A glutamate on a β-strand of bacterial fluoroacetyl-CoA thioesterase is the landmark of this binding site. The starting nanobody both hydrogen bonds to it and lays aromatic rings against it, and the surface around it consists mostly of strands that mix charged, polar and nonpolar side chains.

Target sequence: MSLSDLRPGDSAVGALVVQTEHLASAITAGAPEAFSTPALVALVERTAAEWLKAHLAPGHMTVGTAMVVNHTAPTPRGMEVRAEVTITSIDDRRIEFEWVAHDEREKIGHGTHQRAVVEASRFAARLAEKSR

Starting nanobody: EVQLVESGGGLVQPGGSLRLSCAASGFTLSDYKMSWVRQAPGKGLEWIGRIFFTGTVNYNPSLKSLVTISRDNSKNTLYLQMNSLRAEDTATYYCARQALFNTRAFDIWGQGTTVTVSS

Predicted structure:
């Protein structure tokens, strides 16, 4: 279960090229054809989750528990966006991050994110209990 | 155009305190992770600590009780407060900007300010 290979200050990078499914207009009729805030959040969370998964024992994963997002500039379809997530603390099973995102021209967002380590089978059991 | 300029070094007696400043120009300090690093004469670089753009600070455990890193965003200036100084703290002190999207690189360094701890 240990994240012993990771320390505060370590970071990972994720990226995507903005496609039609990532646009605000794909979510809300009449919204701009610009990279949506939910898609930015998804990129940040995916980047952190996939990175942490590679450092966990089999049978463990992380789930997101908090996200602060400041989306400060628009990005058009066809442009690359990169997000860097950086660990700011590890406290038992709680990992805190700060993150920044840039498109090809400028910083477009920043914020924080929190994840918790869980055992996948216990988490699935909790979900199944709710379905009964 | 992008610069870091340290100041506040000088001669100080053992047991004394000193605050170093690092003025940034050409970029906004709070958009980057920033570090203080020192180099004692004849020695390698020793990382002191890092302030994250959220304001959280992560210290070298061996120096944590001796130093405080802070930032004043309105002045675009980073600080290093040092207390209970000892002869072994004699060094050139640098501030450095961590490159975005590269976890191990500092892309901008200041010229350094020298602190000498001597009676």
């Amino acid at each position: 279960m240990s994240l012993s290979d990771l320390r505060p200050g370590d970071s990972a990078v994720g990226a995507l090229v903005v496609q039609t499914e990532h646009l605000a207009s794909a979510i809300t009729a009449g919204a701009p054809e610009a990279f949506s805030t939910p898609a930015l959040v998804a990129l940040v969370e995916r980047t952190a989750a996939e990175w942490l998964k590679a450092h966990l024992a089999p049978g463990h994963m992380t789930v997101g528990t908090a996200m602060v997002v400041n989306h400060t500039a628009p990005t058009p379809r066809g442009m690359e966006v990169r997000a860097e997530v950086t660990i700011t603390s590890i406290d038992d099973r709680r990992i805190e991050f700060e993150w920044v995102a840039h498109d090809e021209r400028e910083k477009i967002g920043h914020g924080t994110h929190q994840r918790a380590v869980v055992e996948a089978s216990r988490f699935a059991a909790r979900l199944a209990e709710k379905s009964r | 155009e992008v610069q870091l300029v340290e100041s506040g070094g000088g001669l100080v007696q053992p047991g004394g305190s000193l605050r170093l400043s690092c003025a940034a120009s050409g970029f906004t300090l709070s958009d980057y992770k920033m570090s203080w690093v020192r180099q004692a004469p004849g020695k390698g670089l020793e990382w002191i600590g890092r302030i994250f753009f959220t304001g959280t600070v992560n210290y070298n455990p061996s120096l944590k009780s001796l130093v405080t890193i802070s930032r004043d965003n309105s002045k675009n200036t980073l600080y290093l407060q040092m207390n209970s100084l000892r002869a072994e703290d004699t060094a050139t002190y640098y501030c450095a900007r961590q490159a975005l999207f590269n976890t191990r690189a500092f892309d901008i360094w200041g010229q350094g300010t020298t602190v000498t701890v001597s009676s």

All structures and binding effects here are computed, and none has been tested by experiment. Residues are numbered sequentially along each chain, not by an antibody convention.

The landmark is target Glu98, met by Phe52, Phe53 and Thr54 of the binder's CDR2. In CDR1, binder Asp31 pairs with target Lys107, while binder Lys33 pairs with target Glu84 and hydrogen bonds to target Thr86. CDR3 supplies the hydrophobic Leu100 and Phe101. Each candidate is made from, and compared with, the best design so far, called the template.

## Candidate 1: F52W

With F52W in CDR2, the modelled interaction gets weaker. Binder Phe52 rests against target Gly9, Thr86, Thr88 and Glu98, whereas the tryptophan variant cannot be placed reliably. Glycine and threonine let a flat ring lie close to the strands, and the larger indole may not fit the same space. The template keeps phenylalanine.

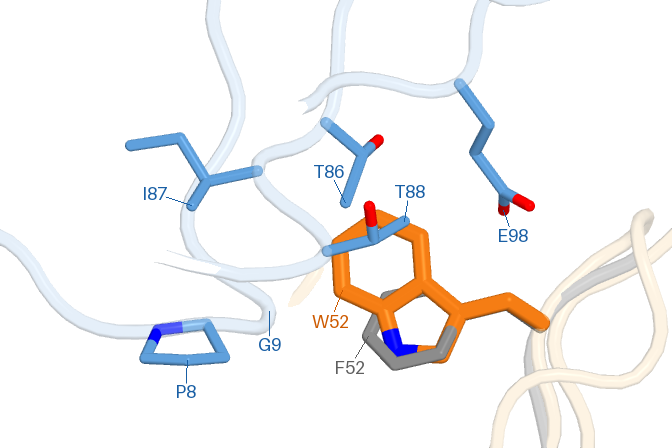
F52W is overlaid on the template's pose near target Gly9, Thr86, Thr88 and Glu98, with the old side chain in gray, the new one in orange and target residues in blue. In every panel, a dashed line is a polar contact in that particular model; the description keeps to bonds found in a majority of the models.

## Candidate 2: F53Y/F101R

The pair F53Y/F101R ranks lower and is set aside. In the template, binder Phe53 lies against target Glu98, Trp99 and Val100, while binder Phe101 covers target Val13, Arg82, Ala83, Glu84 and His102. The variant has no dependable bound structure. Both mutations add polarity where a nonpolar ring was packed, so either could be responsible.

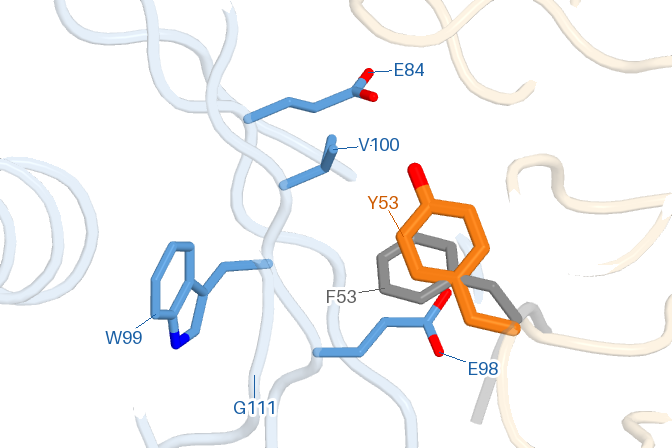
F53Y is superimposed on the template's pose beside target Glu98, Trp99 and Val100.

## Candidate 3: F101Q

Predicted binding is reduced by F101Q in CDR3. Besides its broad packing, binder Phe101 makes a backbone hydrogen bond to target Glu84. Glutamine could in principle keep that bond, yet the position of the binder becomes uncertain. A flexible amide is probably a poor substitute for a ring that spans several strands, and Phe101 stays.

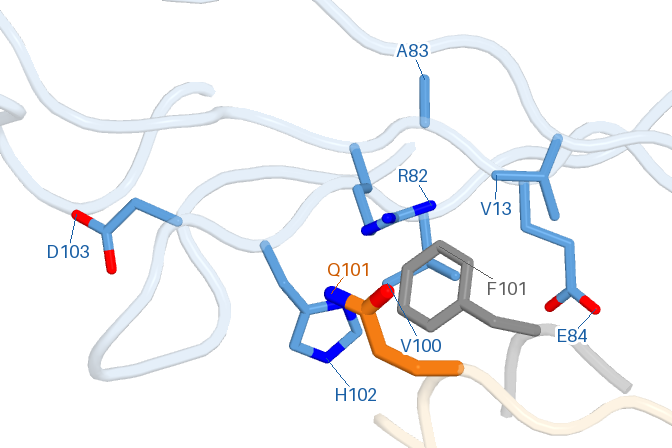
F101Q is shown among target Val13, Arg82, Ala83, Glu84 and His102.

## Candidate 4: F53P

The CDR2 mutation F53P gives a predicted loss and is dropped. Binder Phe53 hydrogen bonds to target Glu98 through its backbone, and with proline no clear binding mode emerges. Proline lacks an amide hydrogen and restricts the main chain, so it may disrupt that bond as well as shorten the reach toward target Val100.

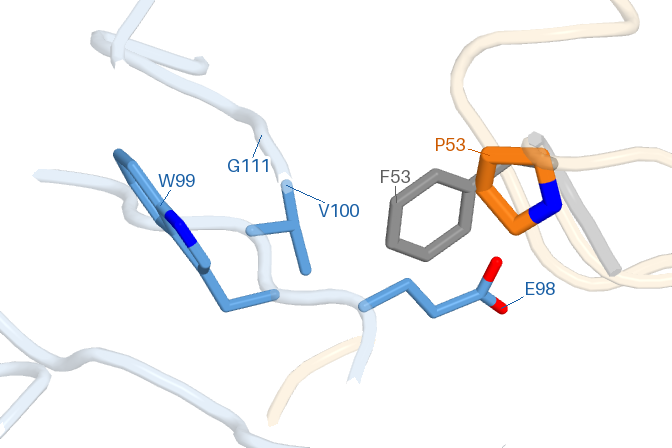
F53P appears with target Glu98, Trp99, Val100 and Gly111.

## Candidate 5: F53Y

On its own, F53Y is expected to reduce affinity. Only a hydroxyl is added to the ring that touches target Glu98, Trp99 and Val100, but the complex can no longer be modelled with confidence. The spot may have little room for a longer rigid side chain with a polar tip. This mutation could account for the loss in candidate 2, although that does not clear F101R. The template is unchanged.

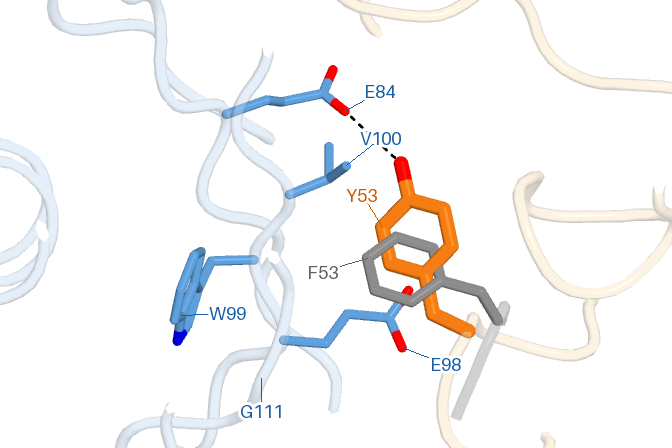
F53Y is drawn next to target Glu84, Glu98, Trp99 and Val100.

## Candidate 6: N58F

N58F, in CDR2, ranks below the template. Binder Asn58 only grazes Pro8, in a loop of the target. Aromatic rings often stack well on proline, but this variant yields no trustworthy arrangement, and so light an original contact does not explain the loss. Asparagine is retained.

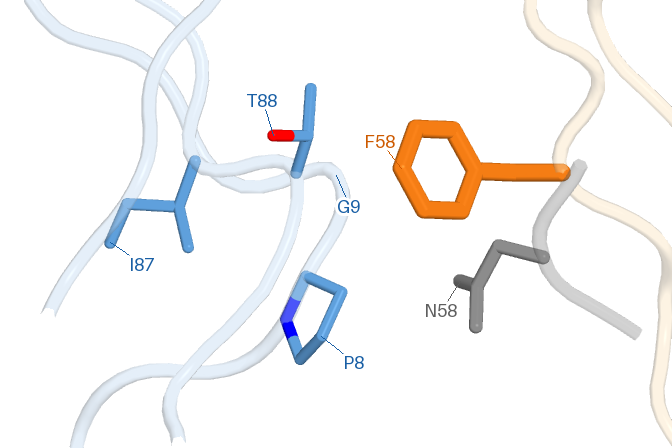
N58F is shown near target Pro8, Gly9, Ile87 and Thr88.

## Candidate 7: D31G/F52Y

Combining CDR1 and CDR2 mutations in D31G/F52Y weakens the modelled interaction. Glycine removes the carboxylate that pairs with target Lys107, and tyrosine adds a hydroxyl to the ring lying over target Gly9, Thr86 and Thr88. The new contacts are uncertain, and this candidate cannot separate the two effects. Neither mutation is kept.

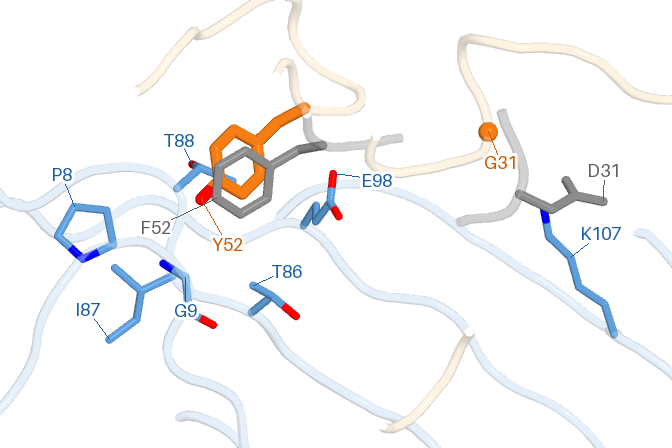
D31G/F52Y is displayed with target Gly9, Thr86, Thr88, Glu98 and Lys107.

## Candidate 8: L100K

For L100K in CDR3, predicted binding is reduced. Binder Leu100 leans on target His102, while the lysine variant finds no well-defined placement. Target Lys107 is in the neighborhood, so charge repulsion may add to the cost of giving up a hydrophobic contact. Leucine remains in the template.

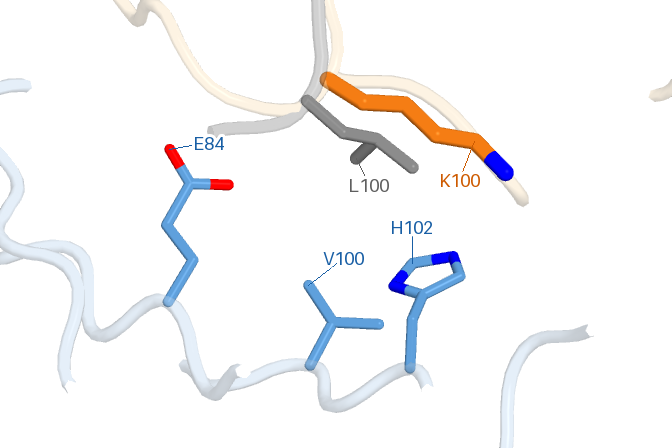
L100K is seen beside target Glu84, Val100 and His102.

## Candidate 9: D31G

D31G alone brings a predicted loss and is not adopted. Glycine cannot form the salt bridge that binder Asp31 makes with target Lys107, and the binder's orientation is left in doubt. The missing charge pair is the simplest explanation, though a floppier CDR1 may contribute. Candidate 7 therefore says little about F52Y, since its other mutation is unfavorable by itself.

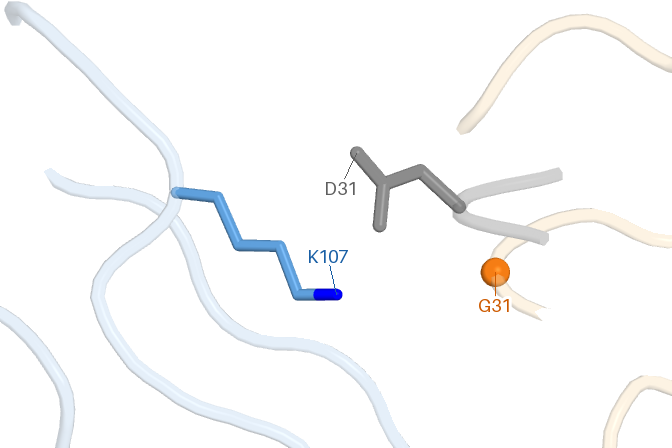
D31G is pictured with target Lys107.

## Candidate 10: F53M

With F53M, the modelled interaction gets much stronger. Binder Met53 preserves the backbone hydrogen bond to target Glu98 and the packing against target Glu98 and Val100, but no longer lies against target Trp99. Next door, binder Thr54 loses its side-chain hydrogen bond and its packing with target Glu98.

These contacts do not explain so large a gain. One reading, consistent with the tyrosine and proline results, is that the position suits a flexible nonpolar side chain that adapts to the surface and leaves the backbone free to bond. This candidate becomes the template.

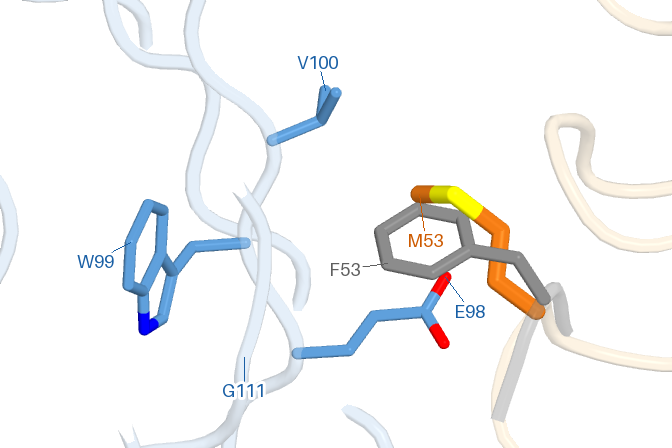
F53M is shown against target Glu98, Trp99, Val100 and Gly111.

## Candidate 11: F52W beside Met53

Repeated on the new template, F52W ranks far lower. Binder Phe52 now contacts target Pro8 as well as Gly9, Thr86, Thr88 and Glu98, and tryptophan again leaves the complex without a reliable geometry. A loss with either neighbor at binder position 53 suggests that the difficulty lies in the fit of the indole itself. Phe52 is kept.

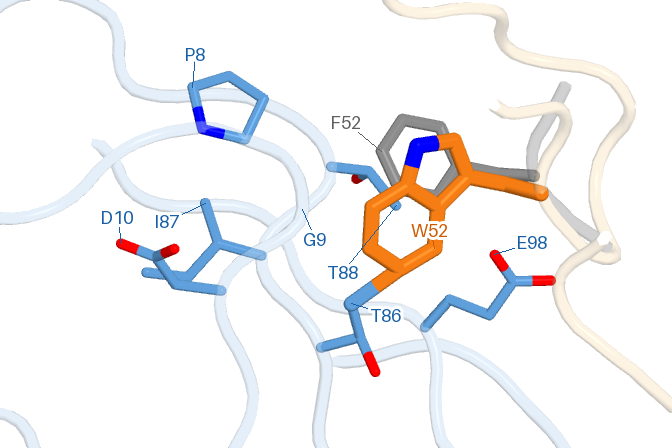
F52W is surrounded by target Pro8, Gly9, Thr86, Thr88 and Glu98.

## Candidate 12: T103S

The CDR3 mutation T103S is expected to enhance affinity. Binder Thr103 merely brushes target Ser11 and Glu84, whereas binder Ser103 forms a hydrogen bond to target Ser11. Both side chains carry a hydroxyl, but without threonine's methyl group it can probably turn more freely toward its partner. Ser103 joins Met53 in the template.

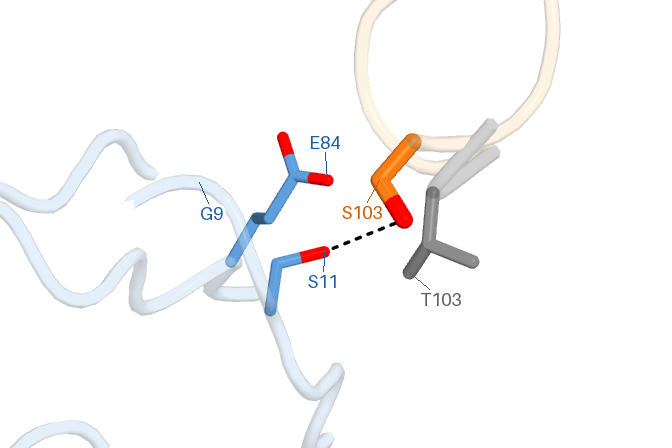
T103S is drawn with target Gly9, Ser11 and Glu84.

## Candidate 13: N58P

N58P produces a large predicted loss. Binder Pro58 sits against target Pro8, which asparagine only skimmed, and binder Thr54 regains its side-chain hydrogen bond to target Glu98. Nothing in these contacts accounts for the result. Proline may strain the binder's backbone, or, since phenylalanine also ranks lower here, the position may favor a small polar residue. The template keeps Asn58.

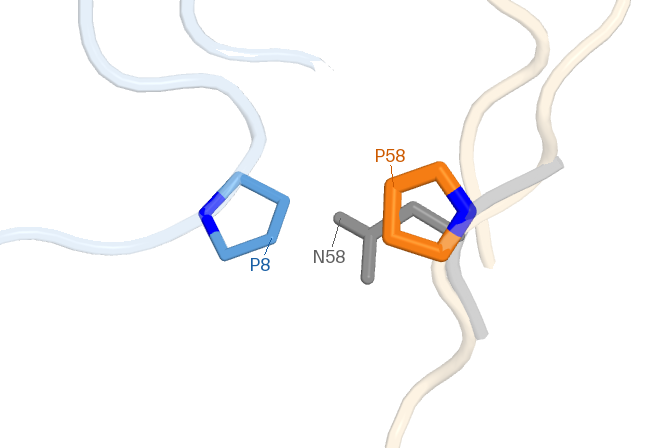
N58P appears alongside target Pro8.

## Candidate 14: D31E/T56K

With D31E/T56K, predicted binding is improved. Binder Glu31 maintains the salt bridge to target Lys107 on a longer side chain. In CDR2, binder Thr56 had only marginal contact with target Thr88, and its replacement, Lys56, reaches target Glu96 to form a new salt bridge. Elsewhere, binder Arg50 gains a hydrogen bond to the backbone of target Pro8, and binder Leu100 loses its packing against target His102.

The added charge pair is a plausible source of the gain, but neither mutation is tested alone, so the credit cannot be divided. Both pass into the template.

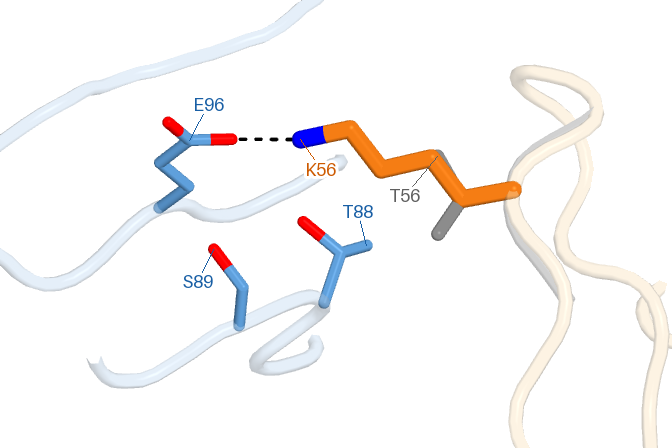
T56K is shown with target Thr88, Ser89 and Glu96.

## Candidate 15: R50T/L100R

R50T/L100R makes the modelled interaction weaker. In CDR2, binder Thr50 has no lasting contact with the target, and the hydrogen bond to the backbone of target Pro8 passes from binder Arg50 to binder Asn58. In CDR3, Leu100 had been only loosely touching target Glu84, Val100 and His102. Binder Arg100 presses against target Val100 and hydrogen bonds to target His102, but it brings a positive charge close to target Lys107. Binder Met53 also loses its packing with target Val100.

Repulsion would agree with the L100K result, although removing Arg50 or disturbing Met53 could matter as much. Neither mutation is carried forward.

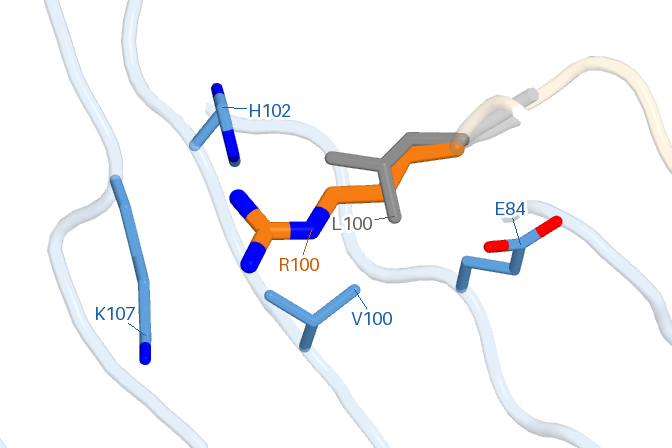
L100R is seen among target Glu84, Val100, His102 and Lys107.

## The resulting design

The best design is candidate 14, which carries D31E/F53M/T56K/T103S. It ranks far higher than the starting nanobody, and its interface is predicted with confidence.

Final sequence: EVQLVESGGGLVQPGGSLRLSCAASGFTLSEYKMSWVRQAPGKGLEWIGRIFMTGKVNYNPSLKSLVTISRDNSKNTLYLQMNSLRAEDTATYYCARQALFNSRAFDIWGQGTTVTVSS

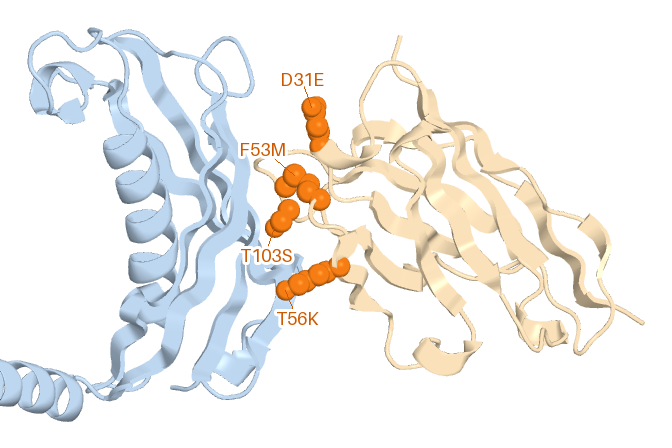
The whole final complex is shown with the target in pale blue, the binder in pale orange and the side chains of D31E/F53M/T56K/T103S as orange spheres.

## What this target wants from a binder

The predictions favor closely fitted nonpolar side chains on the target's strands. Binder Phe52 covers the patch around target Gly9, Thr86 and Thr88, and binder Phe101 covers the one around target Val13, Ala83 and His102. At binder position 53, methionine over target Glu98 and Val100 is much preferred to phenylalanine. Backbone hydrogen bonds accompany this packing, from binder positions 53 and 54 to target Glu98 and from binder position 101 to target Glu84.

Around that core, the models favor complementary polar groups: an acid at binder position 31 for target Lys107, lysines at binder positions 33 and 56 for target Glu84 and Glu96, and serine at binder position 103 for target Ser11. Binder Arg50 and Asn58 meet the target's loop at Pro8. The case for Lys33 rests on contacts alone, while Arg50 and Lys56 are examined only in double mutations.

The predictions argue against tryptophan at binder position 52, tyrosine or proline at 53, phenylalanine or proline at 58, glycine at 31, a polar replacement at 101 and a positive charge at 100. Added contacts do not guarantee a predicted gain on this surface, where shape, backbone freedom and nearby charge all appear to matter.